# Designing a minibinder against a pyrin domain-containing protein

Our target is a pyrin domain-containing protein from Catarrhini.

Here is its sequence, which may cover only one domain: MTSPQLEWTLQTLLEQLNEDELKSFKSLLRALPLEDVLQQTRWSEVEEADGKKLAEILIHTSSENWIRSATVTVLEEMNLTELCKMAKAEMLVRPPP

And here is the minibinder we start from: SPLFALIAALAREARRVSRKKGKREARRIRILLRLAMRLARNGNEEAAMRAIRKLERILRSSQ

Computed backbone of the complex, before any changes:
């Protein structure tokens, strides 16, 4: 999956979150070990971001592998079971052998 | 694997510590463990270690 495809997938997932859920996603994301550029220079943008903007910020500040792992982890913690299943199907690369 | 063994050991310690924590901090511990394991399974050892080090700091501060 290329970075533009990952950004689109991430945007699609995040846009399914209501306002309170997006706030919760951001709060949990803050608790993770963020890349320095995100934590130090772009976190203020995250606080005001909608799903589209948040996807852009993450893609430009963090590795794809980190984004995929963090997104699934946060959605699991939020108990968003169907969205988490969708994220696993769309973002995790390895099918079972 | 030494990485997975480390994560397993931290999971055991975290379970003990989480019983003493409030809901917010227990959640933080839980997501760090899950993230570390997922990153390790995906071969991102460096990012897994960053999550592990953050978790260790949290666990140490609760003693």
């Amino acid at each position: 999956m290329t970075s533009p495809q990952l950004e689109w997938t991430l945007q699609t997932l995040l846009e399914q979150l209501n306002e309170d859920e997006l706030k919760s996603f951001k709060s949990l994301l803050r608790a993770l070990p963020l890349e320095d550029v995100l934590q130090q220079t772009r976190w203020s943008e995250v606080e005001e971001a909608d799903g589209k903007k948040l996807a852009e910020i993450l893609i430009h500040t963090s590795s794809e592998n980190w984004i995929r792992s963090a997104t699934v982890t946060v959605l699991e913690e939020m108990n968003l079971t169907e969205l988490c299943k969708m994220a696993k199907a769309e973002m995790l690369v390895r099918p079972p052998p | 694997s030494p990485l997975f063994a480390l994560i397993a050991a931290l999971a055991r310690e975290a379970r003990r510590v989480s019983r003493k924590k409030g809901k917010r901090e227990a959640r933080r511990i839980r997501i760090l463990l899950r993230l570390a394991m997922r990153l390790a399974r995906n071969g991102n050892e460096e990012a897994a270690m960053r999550a592990i080090r953050k978790l260790e700091r949290i666990l140490r501060s609760s003693q």

Every structure and binding outcome that follows comes from computation, and none has been measured.

## Trial 1: Arg38Gln

Let's begin on the binder's second helix, with Arg38Gln. The arginine lies against the target's Ser69 and Val72, hydrogen-bonds to Thr73 and forms a salt bridge with Glu76, though it sits near the positive Lys88.

The prediction is that Arg38Gln strongly disfavors complex formation, so the starting design remains our parent, the best design so far. The variant cannot be placed reliably on the target. Losing the salt bridge may hurt this particular design, but we have no contacts to check that against.

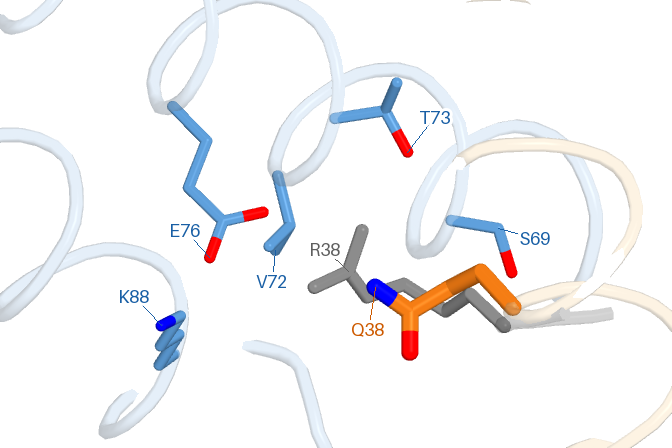
Arg38Gln, with the old side chain in gray, the new one in orange, and target residues Ser69, Val72, Thr73, Glu76 and Lys88 in blue. Dashes in these pictures mark polar contacts in a single prediction; the text follows the consensus of the predictions, so the two can differ.

## Trial 2: Leu32Asn

On the same helix, Leu32Asn replaces a leucine that touches the target's own Leu32.

This variant looks like a better binder in the prediction, and it becomes the parent. The asparagine hydrogen-bonds to the backbone of target Ala31. An accessible backbone group offers a polar partner, which probably makes an amide more useful here than a hydrocarbon.

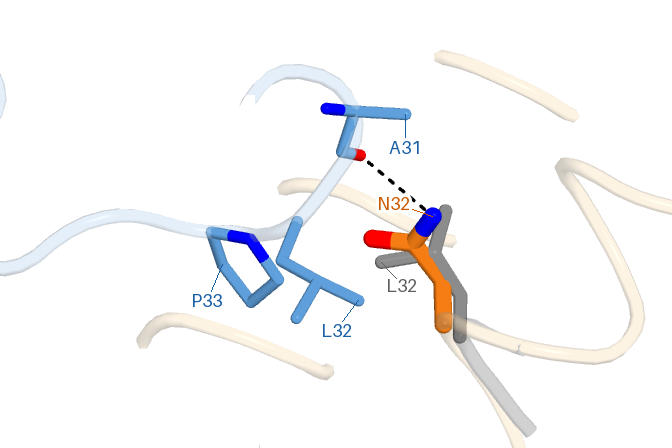
Leu32Asn beside the target's Ala31, Leu32 and Pro33.

## Trial 3: Ala11Gly/Ile31Leu

Now take a pair, Ala11Gly/Ile31Leu. Ala11, in the binder's first helix, has no lasting contact with the target. Ile31, in the second, nestles against target Leu28, Leu32 and Glu77.

The computed verdict is a severely impaired binder, and we keep the parent. Leucine retains those partners and adds target Thr73, while binder Ala51 loses touch with target Pro33. That hardly explains so large a drop. Glycine may destabilize the first helix, or leucine's shape may fit poorly; we cannot separate the two.

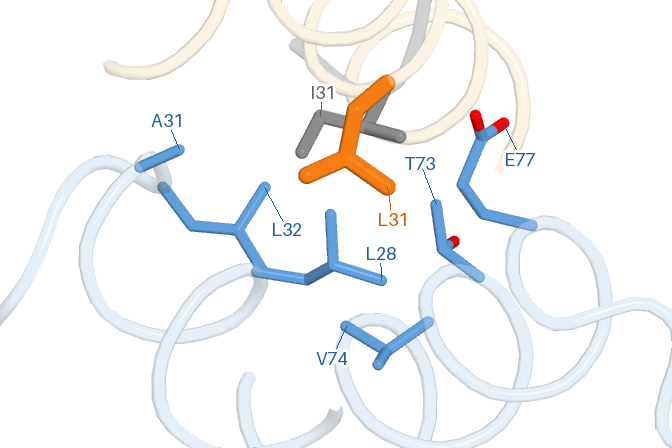
Ile31Leu among the target's Leu28, Leu32, Thr73 and Glu77.

## Trial 4: Leu35Phe

Leu35Phe takes us to the middle of the second helix, where leucine rests on the target's Leu32, Pro33, Ser69 and Ala70.

Versus the parent, this variant is predicted to be the stronger binder, so we carry it forward. Phenylalanine keeps those contacts and reaches target Trp66 and Thr73, although binder Ala51 comes away from target Pro33. The larger ring plausibly covers more of this mostly nonpolar patch.

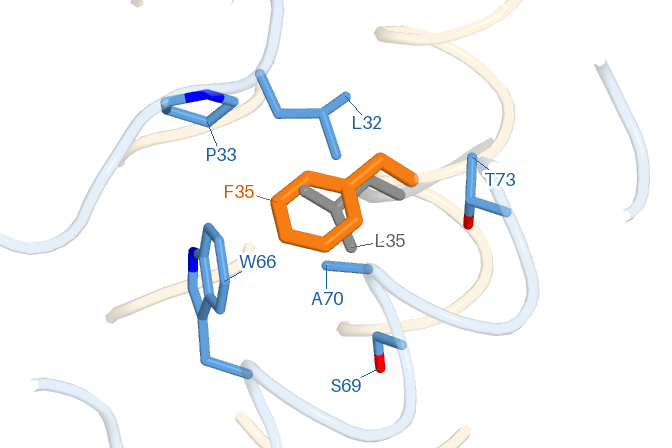
Leu35Phe with the target's Leu32, Pro33, Trp66, Ser69, Ala70 and Thr73.

## Trial 5: Asn32Asp/Arg50Val

Asn32Asp/Arg50Val alters two polar positions. Binder Asn32 bonds to the backbone of target Ala31, and Arg50, in the binder's third helix, makes a salt bridge with target Glu35.

Together, the substitutions are expected to disfavor complex formation heavily, and the parent stays. No trustworthy bound arrangement emerges. Aspartate cannot donate a hydrogen bond as asparagine can, and both changes make the binder less positive against a site rich in acidic residues. Either substitution could be responsible.

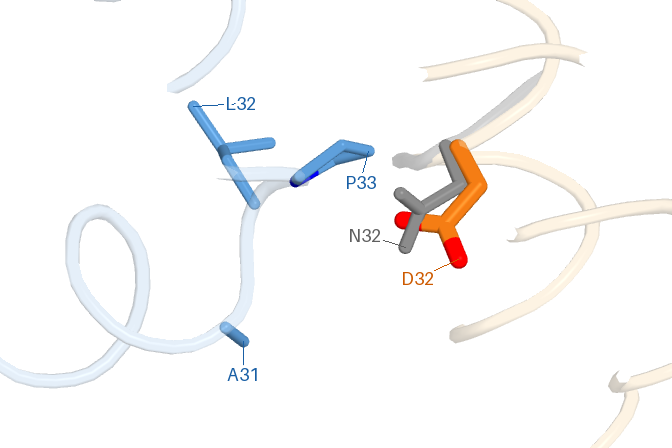
Asn32Asp near the target's Ala31, Leu32 and Pro33.

## Trial 6: Asn44Asp

We move to the loop between the second and third helices for Asn44Asp. Here the asparagine leans on target Asn65.

As modelled, the variant looks like a better binder than the parent, and it takes over. Aspartate touches that same Asn65. Elsewhere, binder Phe35 loses target Thr73, and binder Arg38 sits near the like charge of target Lys88. These contacts do not explain the gain.

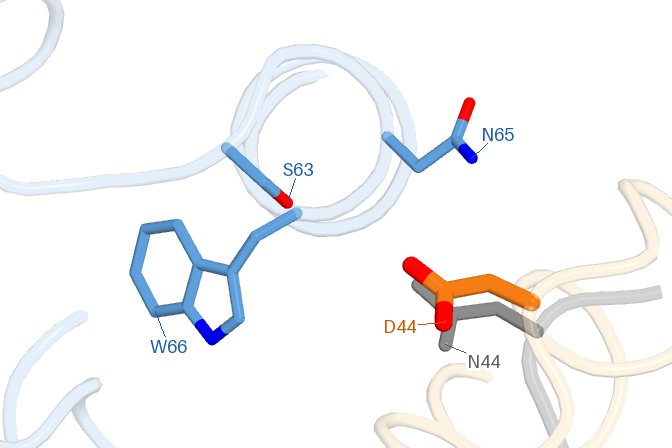
Asn44Asp alongside the target's Ser63, Asn65 and Trp66.

## Trial 7: Phe35Leu

What happens if we put the original leucine back with Phe35Leu? The ring currently touches target Leu32, Pro33, Trp66, Ser69 and Ala70.

The predicted verdict is a roughly equivalent binder, so Phe35 stays. Leucine gives up Trp66, but binder Leu39 picks it up, and binder Ile31 gains target Leu28. Neighbors appear able to compensate, so the ring's advantage may depend on the design around it.

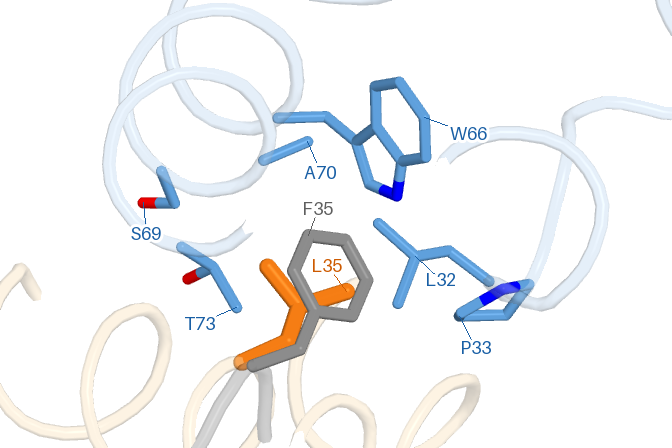
Phe35Leu facing the target's Leu32, Pro33, Trp66, Ser69, Ala70 and Thr73.

## Trial 8: Arg41Leu

Arg41Leu sits late in the second helix, where the arginine makes no consistent contact with the target.

Versus the parent, we expect an about equally good binder, and the substitution is not kept. Leucine finds no steady partner either, which is probably why exchanging a charge for a hydrocarbon matters so little.

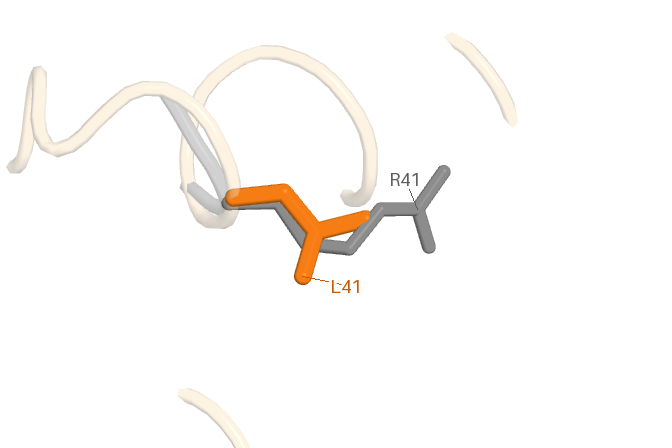
Arg41Leu, with no target residue close enough to be drawn.

## Trial 9: Arg38His

With Arg38His we return to the arginine that spans target Ser69, Val72, Thr73 and Glu76, close to Lys88.

By prediction, Arg38His leaves complex formation essentially unaffected, and the parent stands. Histidine lies against Ser69, Val72 and Thr73 and hydrogen-bonds to Glu76. Relief from the repulsion with Lys88 may offset the lost salt bridge. Glutamine also removes the charge, though, so its very different result may reflect its shape or the earlier parent.

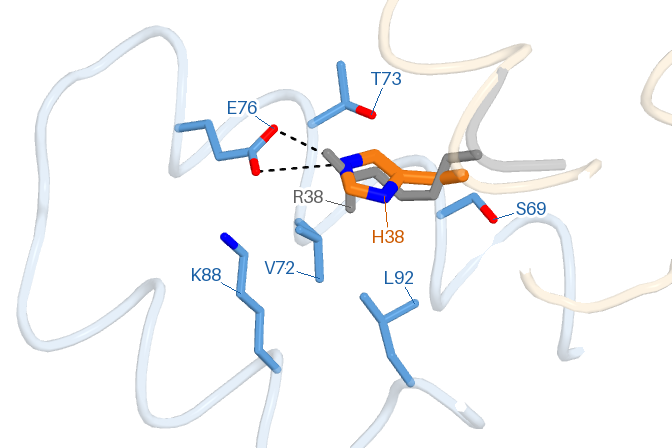
Arg38His with the target's Ser69, Val72, Thr73, Glu76 and Lys88.

## Trial 10: Arg27Lys/Ala51His

Next comes Arg27Lys/Ala51His. Arg27, early in the binder's second helix, lies along target Leu28 and Glu77. Ala51, in the third, only grazes target Pro33.

This variant looks like a much worse binder in the prediction, and we set it aside. Lysine scarcely reaches the arginine's partners, while histidine presses on Pro33. Binder Ile31 and Phe35 gain contacts, but binder Arg38 loses its bond to target Thr73, and binder Lys54 lets go of target Leu32. Perhaps the added bulk shifts the third helix, although the lysine could equally be at fault.

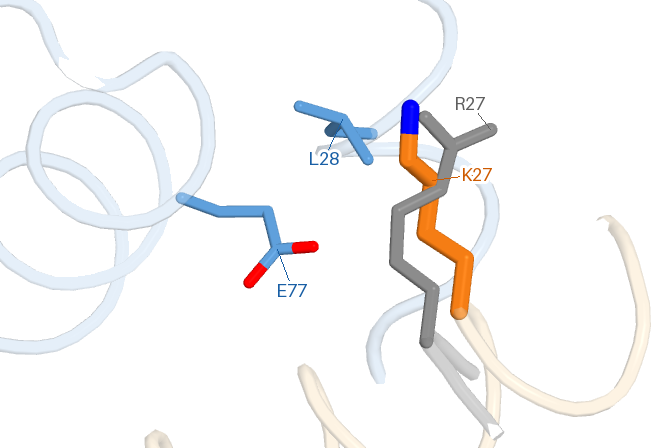
Arg27Lys next to the target's Leu28 and Glu77.

## Trial 11: Arg41Gln

Arg41Gln puts a neutral amide in place of the second-helix arginine that has no regular partner on the target.

The computed verdict is an equivalent binder, more or less, and we keep the arginine. Glutamine does not engage the target either. Taken with the leucine result, this suggests that position 41 contributes little to the interface.

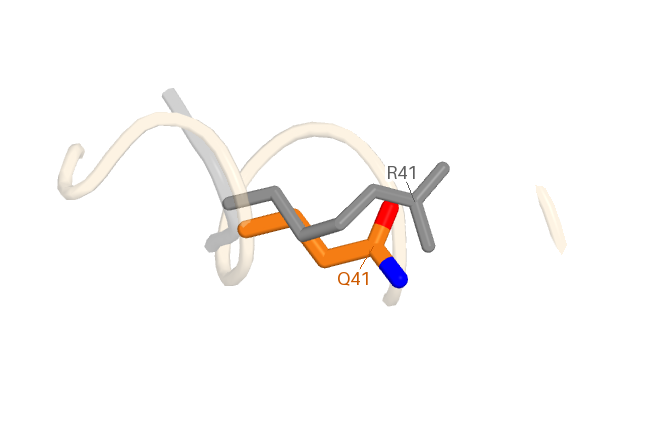
Arg41Gln, with the target too distant for any of its residues to appear.

## Trial 12: Arg50Lys

On the third helix, Arg50Lys keeps the positive charge but shortens the side chain that pairs with target Glu35.

Versus the parent, this variant is predicted to bind about as well, so nothing changes. The salt bridge disappears, and lysine merely brushes target Leu34 and Asp36. That particular pairing seems dispensable, and a positive charge near this acidic loop may be enough.

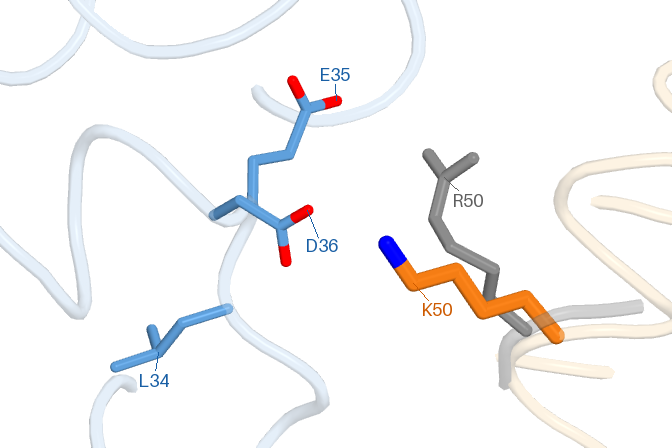
Arg50Lys by the target's Leu34, Glu35 and Asp36.

## Trial 13: Arg27His

Now consider Arg27His on its own. Recall that this second-helix arginine rests against target Leu28 and Glu77.

The substitution is computed to disfavor complex formation sharply, and the parent stays. Yet histidine keeps both partners and adds a hydrogen bond to Glu77, while binder Ile31 gains target Leu28 and binder Phe35 gains target Thr73. The contacts don't account for the loss, so a richer set of them need not mean a better design.

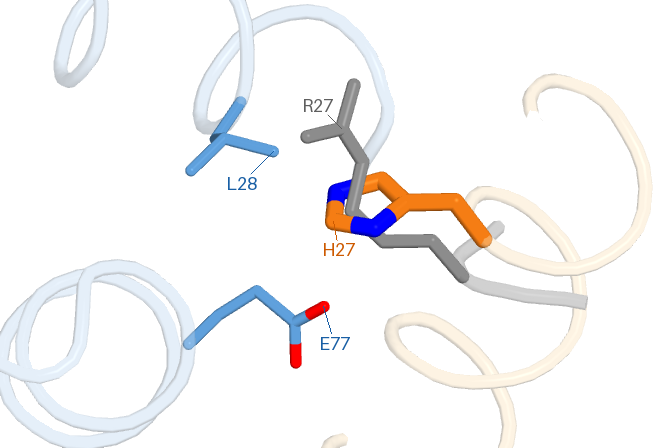
Arg27His against the target's Leu28 and Glu77.

## Trial 14: Asp44Ser

Back in the binder's loop, Asp44Ser replaces the aspartate that touches target Asn65.

In the prediction, this looks like neither a better nor a worse binder, and Asp44 is retained. Serine hydrogen-bonds to Asn65. A negative charge therefore seems unnecessary here, and either short polar side chain may suit the loop.

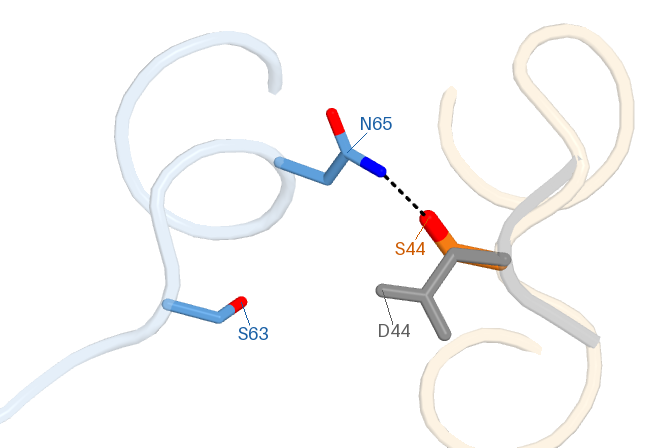
Asp44Ser with the target's Ser63 and Asn65.

## Trial 15: Asn32Leu

Asn32Leu restores a starting residue on the second helix, removing the amide that bonds to the backbone of target Ala31.

The predicted verdict is an impaired binder, so we hold on to Asn32. Leucine again touches target Leu32 but cannot make the hydrogen bond. We have now seen the same preference in both directions, in different parents, which supports the idea that this bond matters.

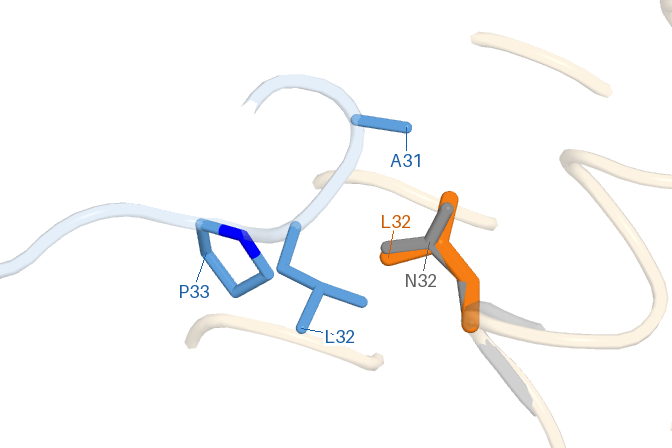
Asn32Leu opposite the target's Ala31, Leu32 and Pro33.

## Trial 16: Arg27Gln/Ala47His

Arg27Gln/Ala47His involves two helices. Binder Arg27 contacts target Leu28 and Glu77, whereas Ala47, on the binder's third helix, has no stable contact.

Versus the parent, this variant is expected to be the stronger binder, and it becomes the new parent. Glutamine keeps both partners and hydrogen-bonds to Glu77. Histidine bonds to target Glu35 and lies against both it and Trp66. Binder Arg50 adds a salt bridge to target Asp36 and a bond to the backbone of Leu34, and binder Phe35 regains target Thr73.

The third helix's wider grip is an attractive explanation, since histidine at 27 also bonds to Glu77 and fares badly. Still, neither substitution is tested alone, so the credit belongs to the pair.

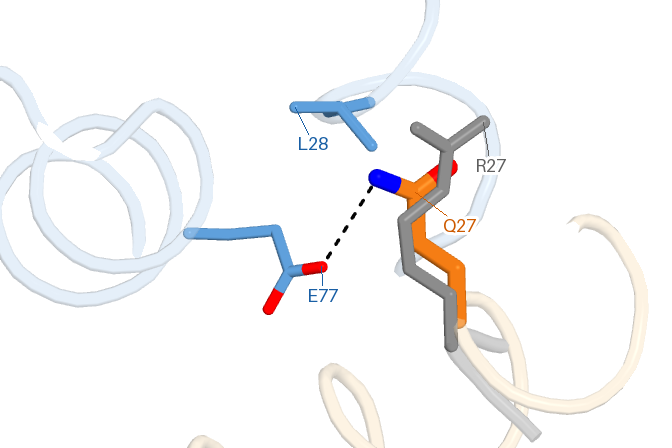
Arg27Gln beside the target's Leu28 and Glu77.

## Trial 17: Arg38Leu

Arg38Leu brings a hydrocarbon to the position where arginine touches target Ser69 and Val72, bonds to Thr73 and pairs with Glu76, near Lys88.

As computed, this leaves complex formation about the same, and the parent is unchanged. Leucine keeps only Ser69 and Val72, and binder Arg50 loses its links to target Leu34 and Asp36. In this parent, nonpolar packing at position 38 appears sufficient, perhaps because the repulsion goes away along with the attraction.

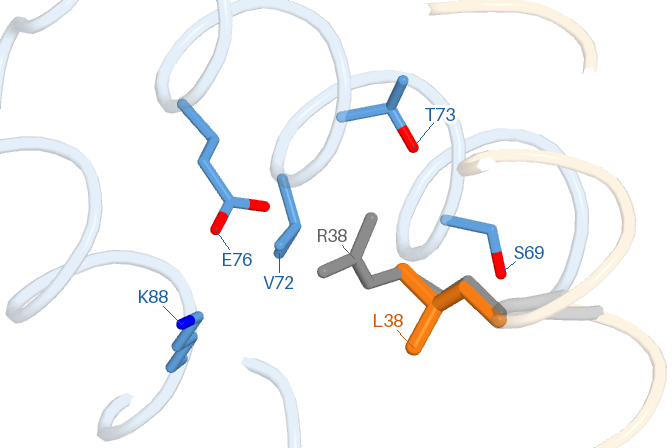
Arg38Leu among the target's Ser69, Val72, Thr73, Glu76 and Lys88.

## Trial 18: Lys54Ala

Lys54Ala trims a third-helix lysine that hydrogen-bonds to the backbone of target Ala31 and Leu32 and lies across Leu32 and Pro33.

The modelled variant looks neither better nor worse as a binder, so Lys54 stays. Alanine touches only Pro33, while binder Phe35 loses target Thr73 and binder Arg50 loses its bond to target Leu34. The lysine's hydrogen bonds may barely repay the cost of shedding water and immobilizing a flexible side chain.

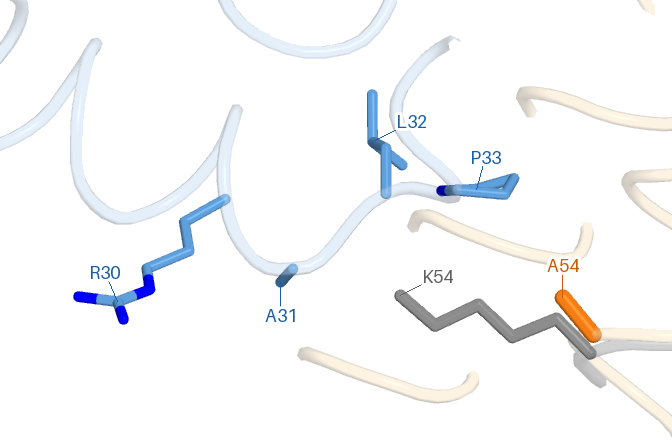
Lys54Ala near the target's Arg30, Ala31, Leu32 and Pro33.

## Trial 19: Asp44Gln/Lys54Ile

Asp44Gln/Lys54Ile changes the loop aspartate that touches target Asn65, along with the lysine that holds target Ala31, Leu32 and Pro33.

The predicted verdict is a greatly impaired binder, and the parent remains. Glutamine still meets Asn65, and isoleucine keeps only Pro33. Binder Arg34 gains a salt bridge to target Glu76, but binder Arg38 loses its bond to target Thr73, and binder His47 no longer rests against target Glu35 and Trp66. Since alanine is tolerated at 54, the missing lysine bonds are unlikely to be the whole story. A branched residue there, or a longer one at 44, may disturb the fit.

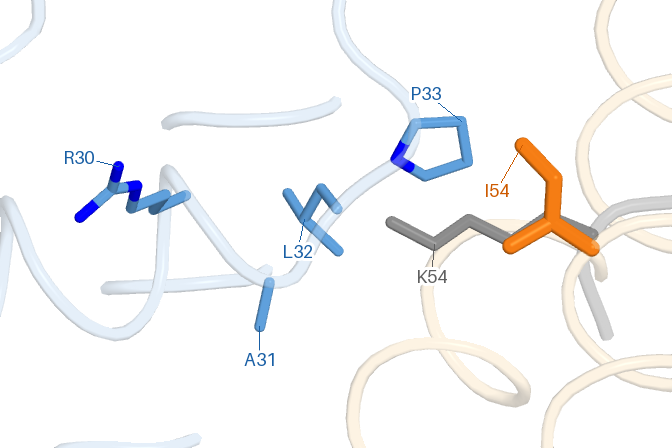
Lys54Ile alongside the target's Arg30, Ala31, Leu32 and Pro33.

## What this target wants from a binder

Our best design is the one from trial 16, carrying Arg27Gln/Leu32Asn/Leu35Phe/Asn44Asp/Ala47His. It is predicted to bind far better than the starting design, and its interface is modelled with confidence.

Here is its sequence: SPLFALIAALAREARRVSRKKGKREAQRIRINLRFAMRLARNGDEEHAMRAIRKLERILRSSQ

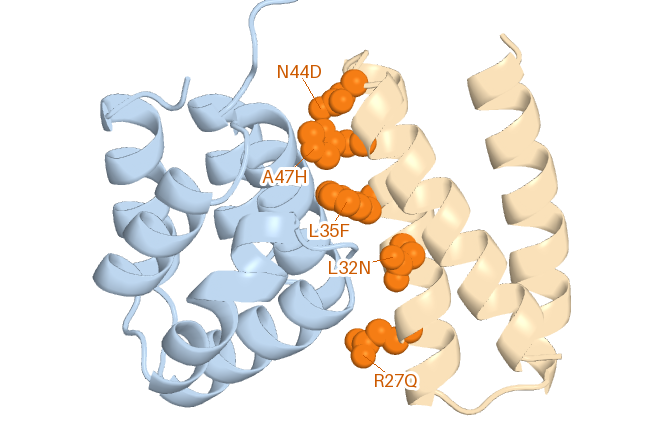
The whole final complex, with the target in pale blue, the binder in pale orange and the side chains that differ from the start as orange spheres.

So what should you take away? The predictions favor a second helix with a nonpolar center: Ile31 against target Leu28 and Leu32, and phenylalanine at 35 reaching from target Pro33 to Trp66, though leucine can match it in some settings. Beside that center they favor Asn32, bonded to the target backbone. Binder Arg30 and Arg34 pair with target Glu77, but no trial tests them.

Around the edges, they favor aspartate or serine at binder position 44, and Gln27 together with His47, which engage target Glu77 and Glu35 respectively. There is latitude at 41, for lysine at 50, for alanine at 54 and, in later parents, for histidine or leucine at 38.

They argue against histidine at 27, leucine at 32 and, at least in the starting design, glutamine at 38. They also disfavor Ala11Gly/Ile31Leu, Asn32Asp/Arg50Val, Arg27Lys/Ala51His and Asp44Gln/Lys54Ile, although in each pair we cannot say which substitution does the harm.